# Side-chain substitutions in a minibinder against a Streptococcus glycosyl transferase

The target was a glycosyl transferase from Streptococcus.

Target sequence: MSKSIIIVTHHLGGLGGVQRVVDQLAKRFVRDGNDVTVIGCGVQKGVKHNPKNLEYEEILLYSEDIFFDKPWMFFVEKIFSKKLNNILEDKLSKNNDAVVILANPIVYLLMDNIIRKWRDSATFIGQMHSSAEFVLDSQGLYSVYPFIIKHFYPKLDKILFLTPEDSRIIQDAYTIDSAKMGAIGNPLSNYIQKNEQLVNVNNKVISFVGRLDPVKQVDHVIRAFTRIAGEFPDIQLKIYGDGNERASLESLIQMSGAEDQVHLMGRTDKVEKVYKDSLFTLMTSKTEGWPLSLVESLLMGVPVLSYACSPGVSILQSATPEMLVYDGEEELAEKMRYYLTNSSELVDIARRGQTYLTTNFSEDKIVEDWYILFDSIKK

Starting binder sequence: MREKLKKFSEEMDEAFKIFFKGLNEIYRENPDDDEAVEQTDGLFAEMDKVVDKYEDLLEEIFEEKE

The predicted pose of the binder on its target:
């Protein structure tokens, strides 16, 4: 049961999904009696990271990554590979049966020598926190990820995606030994609490929560709502978040003539209130790995109409497949119309969605899946 | 420092274009991972040369402070 667990991640700090999951798992592994170290290569530019009152050992290789937006930044990080390798060598030499988790593919490039030296006595697990489609279509900053996953990750003991279907897609595309492929989802966050009350069917707000980036396709949210907005003059669409698309979305709202019913609300630190006020939420992403907004809405007992854009979305909506949208904006608008007219159906949908998440992705369940995985790997 | 950092970034931008093009060509023509890995050593070495050329600048930027 007691393990030496080392998690190597690209960046520490900030509000990114990977950073939150690493922190949550590391703390839980410590509480279960394991020896846990989290090693970060750096902190993103402009992010403050004050590692106070940590329950696990945290090691930072360098303080600020000023080249964060450069695809070649990992070559700069290699000047610290000697430091990383010395830390890993020390810990691995002192601990039989250690487990090393690579939380991002890019850290492999810093530790290949340690992996090759220690793979017969320690367990190495590589994660990818995005969808298979994201990997296969990678561009820009992430253009090296397909290469690492295809050619370097197979040298590890396990390669983990967030869903079995993502794992299968990559296995097939890259012809990887099926014994190395696996899937473990993200644990439900301790950041947002399960709401014992389910959706209030008298709510008059439909919400979107997320970054205003092209991948989220927030224009689809606006266009689908405006097709039916006149039929429901008391219904408001509230869009929470910010991003590069804000200006174009403002223009779209003005051109649609729906500015009385469609509002860009900006960022909020009170997400629980947003979900409490919502009848349902919308998610129109082109692709997702593990959409936090979908998970948050379902956990708060608020249904989500979501594009069936990825295995992560489909698995999270397994108990409520009627909430998946396959045919774009027109189907989204028709389903919005249906549930605005038949809002009493939303209570059972909310219950099934919330129950599914808490049964299958609780912290206890996910951590147990990690321990099963650790025990399954023989050295 | 500002001028050196700009020069470093420009050299790395150019070097990376050559690196990634070469990497993709090697793996496109050599699907066997073991052979392809050995052929990439020169590409990685060329990137490392640029980083090494600016090592003092990079150490100054990333100096440890508590």
């Amino acid at each position: 049961m007691s393990k030496s667990i080392i998690i190597v991640t690209h960046h520490l700090g900030g509000l990114g999904g990977v950073q939150r999951v690493v922190d949550q798992l590391a703390k839980r592994f410590v509480r279960d009696g394991n020896d846990v170290t989290v090693i970060g290569c750096g902190v993103q530019k402009g992010v403050k990271h004050n590692p106070k009152n940590l329950e696990y050992e945290e090691i930072l290789l360098y303080s600020e990554d000023i080249f964060f937006d450069k695809p070649w930044m990992f070559f700069v990080e290699k000047i610290f590979s000697k430091k990383l390798n010395n830390i890993l060598e020390d810990k691995l030499s002192k601990n039989n049966d250690a487990v090393v988790i690579l939380a991002n593919p890019i850290v492999y490039l810093l530790m290949d020598n340690i992996i090759r030296k220690w793979r017969d006595s320690a367990t190495f697990i590589g994660q990818m926190h995005s969808s298979a489609e994201f990997v296969l279509d990678s561009q820009g900053l992430y253009s090296v990820y397909p290469f690492i996953i295809k050619h370097f990750y197979p040298k590890l003991d396990k390669i983990l995606f967030l869903t079995p279907e993502d794992s299968r897609i990559i296995q097939d595309a890259y012809t990887i030994d099926s014994a190395k492929m696996g899937a473990i989802g993200n644990p439900l966050s301790n950041y947002i609490q399960k709401n014992e009350q389910l959706v209030n069917v008298n709510n008059k707000v439909i919400s979107f929560v997320g970054r205003l980036d092209p991948v989220k396709q927030v224009d689809h949210v606006i266009r689908a709502f405006t097709r039916i907005a006149g039929e429901f003059p008391d219904i408001q669409l509230k869009i929470y978040g910010d991003g590069n698309e804000r200006a174009s979305l403002e223009s779209l709202i003005q051109m649609s003539g729906a500015e009385d019913q469609v509002h860009l609300m900006g960022r909020t630190d009170k997400v629980e209130k947003v979900y409490k006020d919502s009848l349902f939420t919308l998610m129109t992403s082109k692709t997702e790995g593990w959409p936090l907004s979908l998970v948050e809405s379902l956990l708060m007992g608020v249904p989500v109409l979501s594009y069936a854009c990825s295995p992560g979305v489909s698995i999270l909506q397994s108990a409520t497949p009627e909430m998946l949208v396959y045919d774009g904006e027109e189907e989204l608008a028709e389903k919005m119309r249906y549930y605005l007219t038949n809002s009493s159906e939303l209570v059972d949908i909310a219950r099934r969605g919330q129950t599914y998440l808490t049964t299958n992705f609780s912290e206890d369940k996910i951590v147990e899946d990690w321990y099963i995985l650790f025990d399954s790997i023989k050295k | 420092m500002r001028e050196k950092l700009k020069k470093f970034s420009e050299e790395m931008d150019e070097a990376f274009k050559i690196f990634f093009k070469g990497l993709n060509e090697i793996y496109r023509e050599n699907p066997d991972d073991d052979e392809a890995v050995e052929q990439t050593d020169g590409l990685f070495a060329e990137m490392d040369k640029v980083v090494d050329k600016y090592e003092d600048l990079l150490e100054e930027i990333f100096e440890e402070k508590e």

Every structure and binding outcome described here came from computational prediction, not from measurement.

## The aromatic patch around target F67, W72 and F75

Relative to the starting design, which served as the first baseline, L5->D seemed to leave predicted complex formation unaffected. L5, in the binder's first helix, had packed against target F67, whereas aspartate only grazed I66 and F67. Binder L58 and F62 also lost their hold on F67, while binder I61 picked it up. The leucine contact therefore looked dispensable, but the substitution offered no advantage and was dropped.

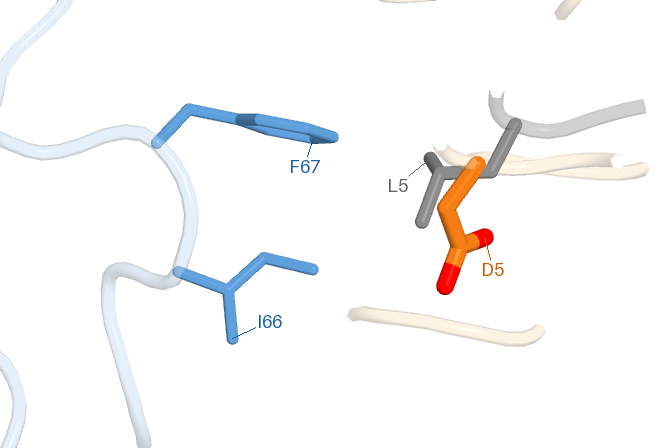
L5->D beside target I66 and F67, with the old side chain in gray, the new one in orange and target residues in blue. Throughout, dashed lines are the polar contacts of just the one model drawn; the text counts only contacts that most of the models share.

The next variant examined F19->L, also in the first helix, and predicted binding was diminished. F19 had rested on target F75. With leucine, the binder could not be placed reliably, so there were no new contacts to compare. A smaller, nonaromatic side chain may have covered the target ring less well, and F19 stayed.

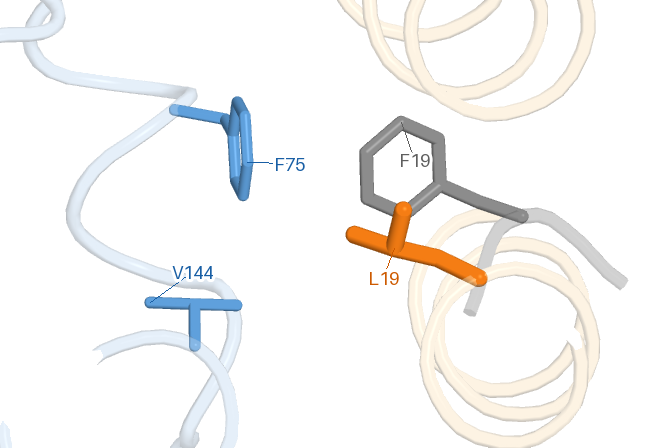
F19->L with target F75 and V144.

When introduced into the second helix, D48->F improved predicted binding. The aspartate had formed a salt bridge with target K78, and phenylalanine instead packed against both K78 and F75. Lysine has a long hydrocarbon stem that can support a ring, and covering this nonpolar surface was probably worth more than the charge pair. This variant became the baseline.

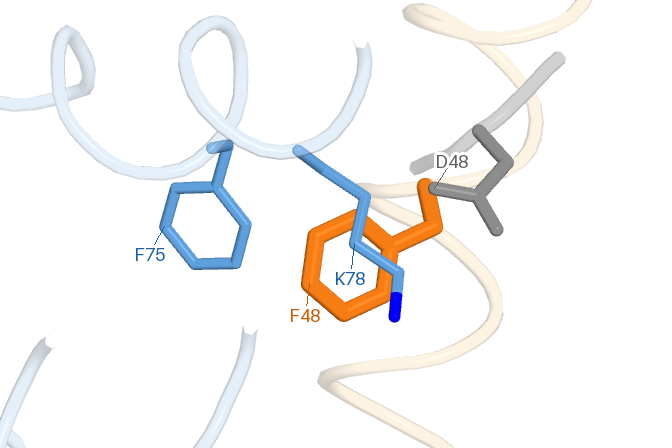
D48->F with target F75 and K78.

For M12->Y, the computed outcome against the new baseline was strongly negative for binding. M12, in the first helix, had packed on target W72, and the tyrosine variant gave no trustworthy binding arrangement. Methionine is slim and flexible, so a rigid ring with a polar tip may simply not have fitted, although no contacts could confirm that. M12 was retained.

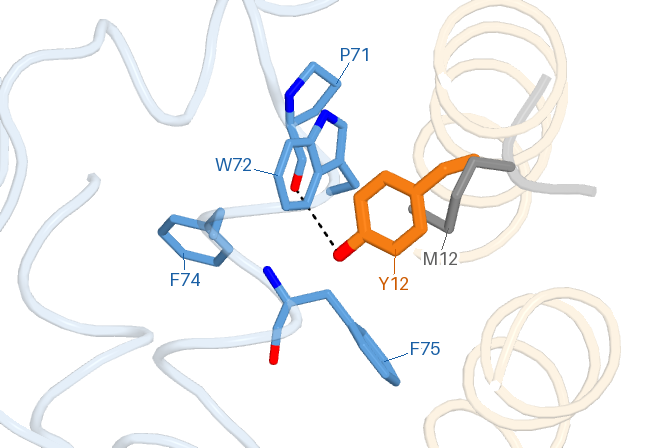
M12->Y with target P71, W72, F74 and F75.

## The target loop at G140 and the binder's C-terminus

With F20->E, predicted affinity improved over the baseline. F20, in the first helix, had touched target S143 in the starting design but no longer made any consistent contact. Glutamate formed a hydrogen bond to the backbone of target G140. Loops often expose backbone NH groups that a carboxylate can pair with, which may explain why it did better than an idle hydrophobic ring. E20 was carried forward.

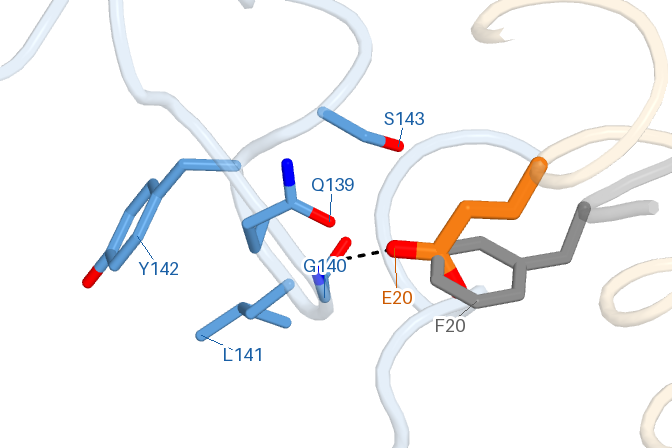
F20->E beside the target stretch from Q139 to S143.

The call for E66->D was that predicted binding stayed flat. The binder's last residue had only brushed target L61, Y62 and S63, and the shorter aspartate brushed S63 alone. Keeping the charge while trimming such a marginal contact apparently mattered little, so the baseline stood.

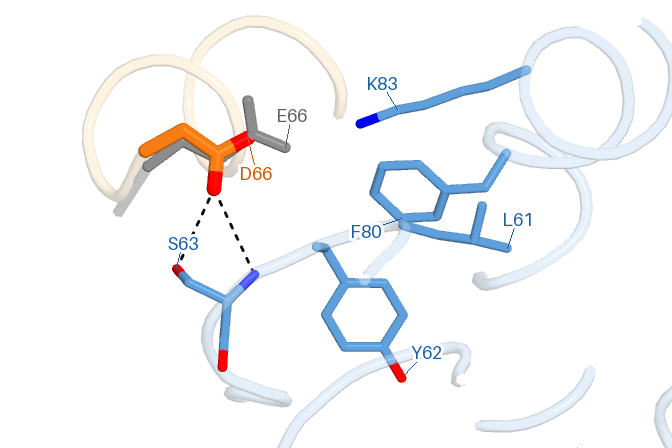
E66->D near target L61, Y62, S63, F80 and K83.

## The flanks of the interface

Relative to the baseline, the combination of F8->L, A36->W and D41->E seemed to leave predicted complex formation about the same. In the first helix, F8 had packed on target F67, W72 and V76, while leucine kept only W72. In the second helix, A36 had scarcely reached target H151, whereas tryptophan packed against both K150 and H151. D41 had skimmed target F147, and glutamate found no lasting partner. A gain at position 36 might have offset a loss at position 8, but their effects could not be separated. None was kept.

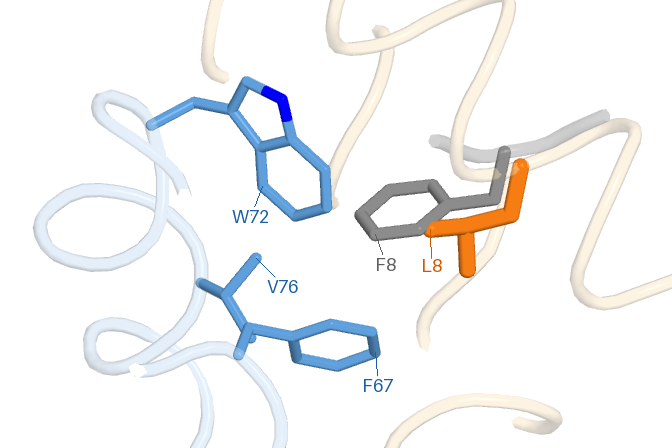
F8->L with target F67, W72 and V76.

N24->Y was examined next, and modelled binding was essentially unaffected. N24, in the first helix, had made only glancing contact with target Q139. Tyrosine settled on nothing, and binder K65 lost its packing against target I66. The added ring apparently had no surface to cover, and N24 remained.

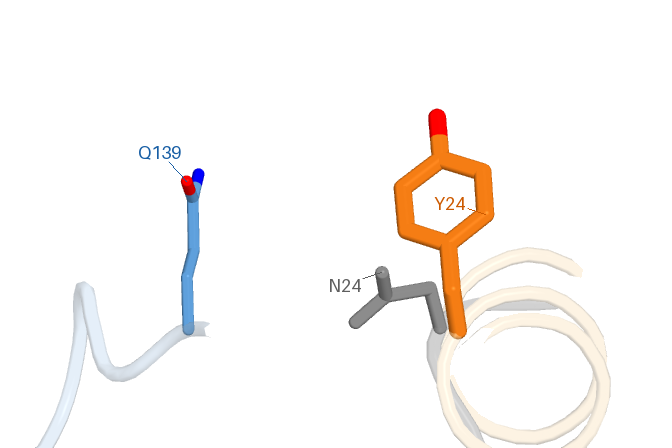
N24->Y near target Q139.

## The hydrophobic surface around target V76 and I79

When introduced together into the second helix, F48->W, V51->L and L58->R severely impaired predicted binding. Tryptophan kept the phenylalanine's contacts with target F75 and K78, and leucine kept the valine's contacts with F75 and V76. L58 had packed on target F67, V76 and I79, but arginine held only I79.

Elsewhere, binder F44 lost target V144 and binder K65 lost target I66, while binder D13 gained a salt bridge to target K70 and binder L23 packed on target F147. A charge in the greasy site at position 58 was the most obvious suspect, though crowding by the larger residues at 48 and 51 could also have contributed. All three substitutions were discarded.

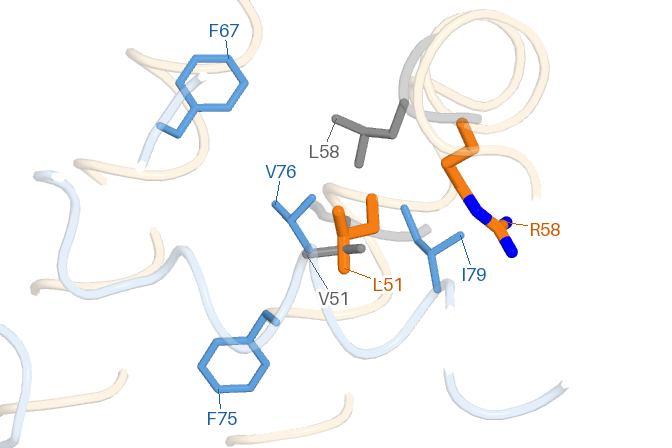
V51->L and L58->R with target F67, F75, V76 and I79.

For F16->W, F62->Y and E66->Q together, the computed outcome was positive for binding. In the first helix, W16 kept the phenylalanine's packing on target P71, W72 and F75 but gave up G140. In the second, binder Y62 still packed on the target's Y62, I66, V76, I79 and F80, but no longer on F67. Q66 just touched target S63, having lost the glutamate's faint contacts with target L61 and Y62. Binder D13 gained its salt bridge to target K70.

These contacts did not clearly explain the gain. A broader ring at 16 or one less negative charge at the terminus might have helped, but no substitution could be credited alone. All three entered the baseline.

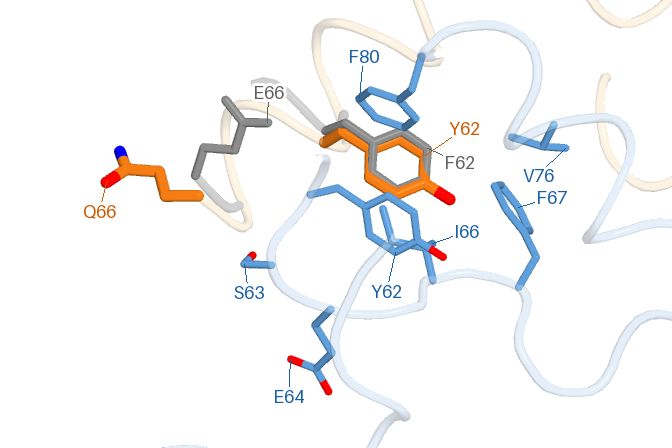
F62->Y and E66->Q with target residues including Y62, S63, I66, F67, V76 and F80.

With D13->S, Y27->D and L58->A, predicted affinity declined sharply from the baseline. In the first helix, serine preserved the aspartate's hydrogen bond to target W72 but lost the salt bridge to K70. Y27 had lightly touched target F147 and H151, and aspartate there formed a salt bridge with K150. Alanine at 58 lost target F67 and hardly reached V76 and I79. Binder F8 also came off target W72, although binder S9 now packed on it and binder F44 gained target F152.

The new contacts did not make up for the losses. Both variants that replaced L58 had now fared very poorly, suggesting that this site needed a sizeable nonpolar side chain, though neither tested it alone. The baseline was unchanged.

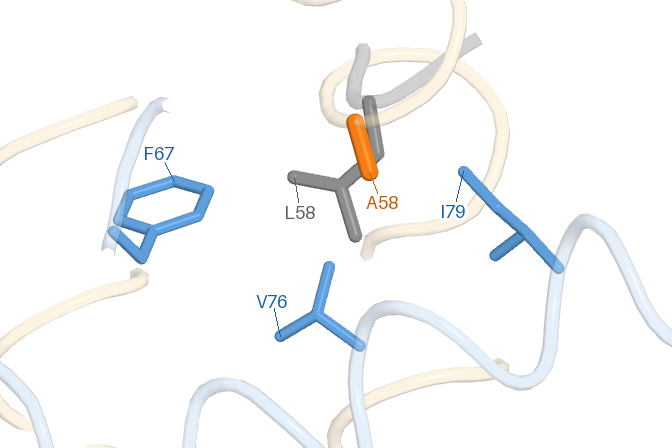
L58->A with target F67, V76 and I79.

## The target helix at S143 and F147, and the loop at I66

The call for L23->Y was that predicted binding went up. L23, in the first helix, had only just reached target S143. Tyrosine packed on S143 and F147 and hydrogen-bonded to the backbone of both. Nearby, binder Y27 gained packing and a hydrogen bond with target H151, and binder D32 formed a salt bridge with target K150. The longer ring and its hydroxyl probably bridged a gap that leucine could not, helping this end of the binder settle against the target. Y23 joined the baseline.

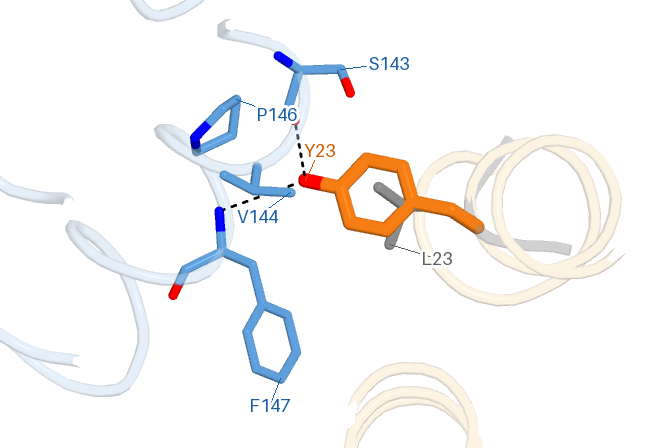
L23->Y with target S143, V144, P146 and F147.

Relative to that baseline, I61->K seemed to make little difference to predicted complex formation. Lysine at this second-helix position packed on target I66 as isoleucine had, presumably through its hydrocarbon stem. Binder R28 gained a hydrogen bond to the backbone of target S143, and binder L5 lost target F67. The substitution was not kept.

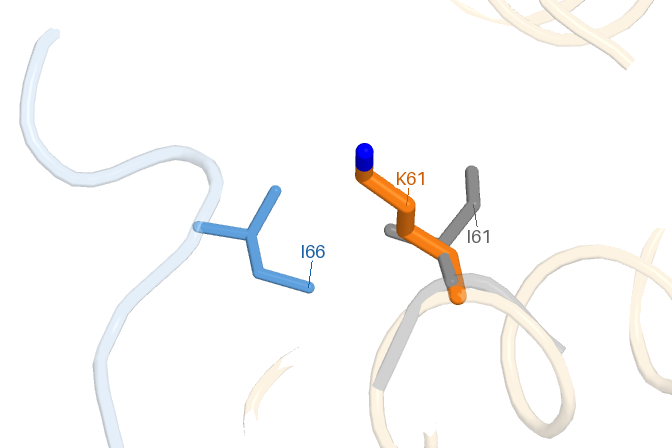
I61->K with target I66.

## The interface as a whole

The best design carried F16->W, F20->E, L23->Y, D48->F, F62->Y and E66->Q. It was predicted to bind far better than the starting design, and its interface was modelled with confidence.

Final binder sequence: MREKLKKFSEEMDEAWKIFEKGYNEIYRENPDDDEAVEQTDGLFAEMFKVVDKYEDLLEEIYEEKQ

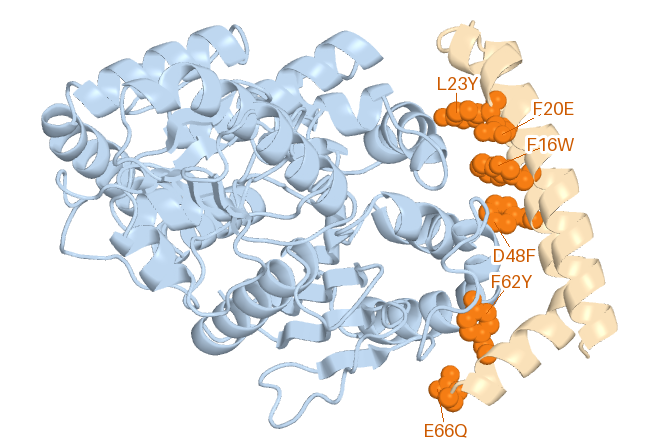
The final complex, with the target in pale blue, the binder in pale orange and the side chains that differ from the start as orange spheres.

The predictions favored broad nonpolar coverage of target W72, F75 and V76. On the binder, that meant flexible methionine at 12, phenylalanine at 19 and 48, and an aromatic ring at 16, supported by F8, F44, M47 and V51. Leucine at 58 and an aromatic residue at 62 extended the coverage over target I79 and F80.

Around this core, the models favored polar groups with partners in reach. Tyrosine at 23 combined packing with backbone hydrogen bonds, while binder D13 and D32 paired with target K70 and K150. Glutamate was preferred to phenylalanine at 20, although its bond to target G140 was not among the final design's contacts. Binder positions 5, 24, 61 and 66 tolerated the substitutions tried there.

The predictions argued against tyrosine at 12, leucine at 19 and, less certainly, a charged or very small residue at 58. They gave no reward for extra bulk without a surface to pack on, and at 48 they preferred hydrophobic packing to a salt bridge.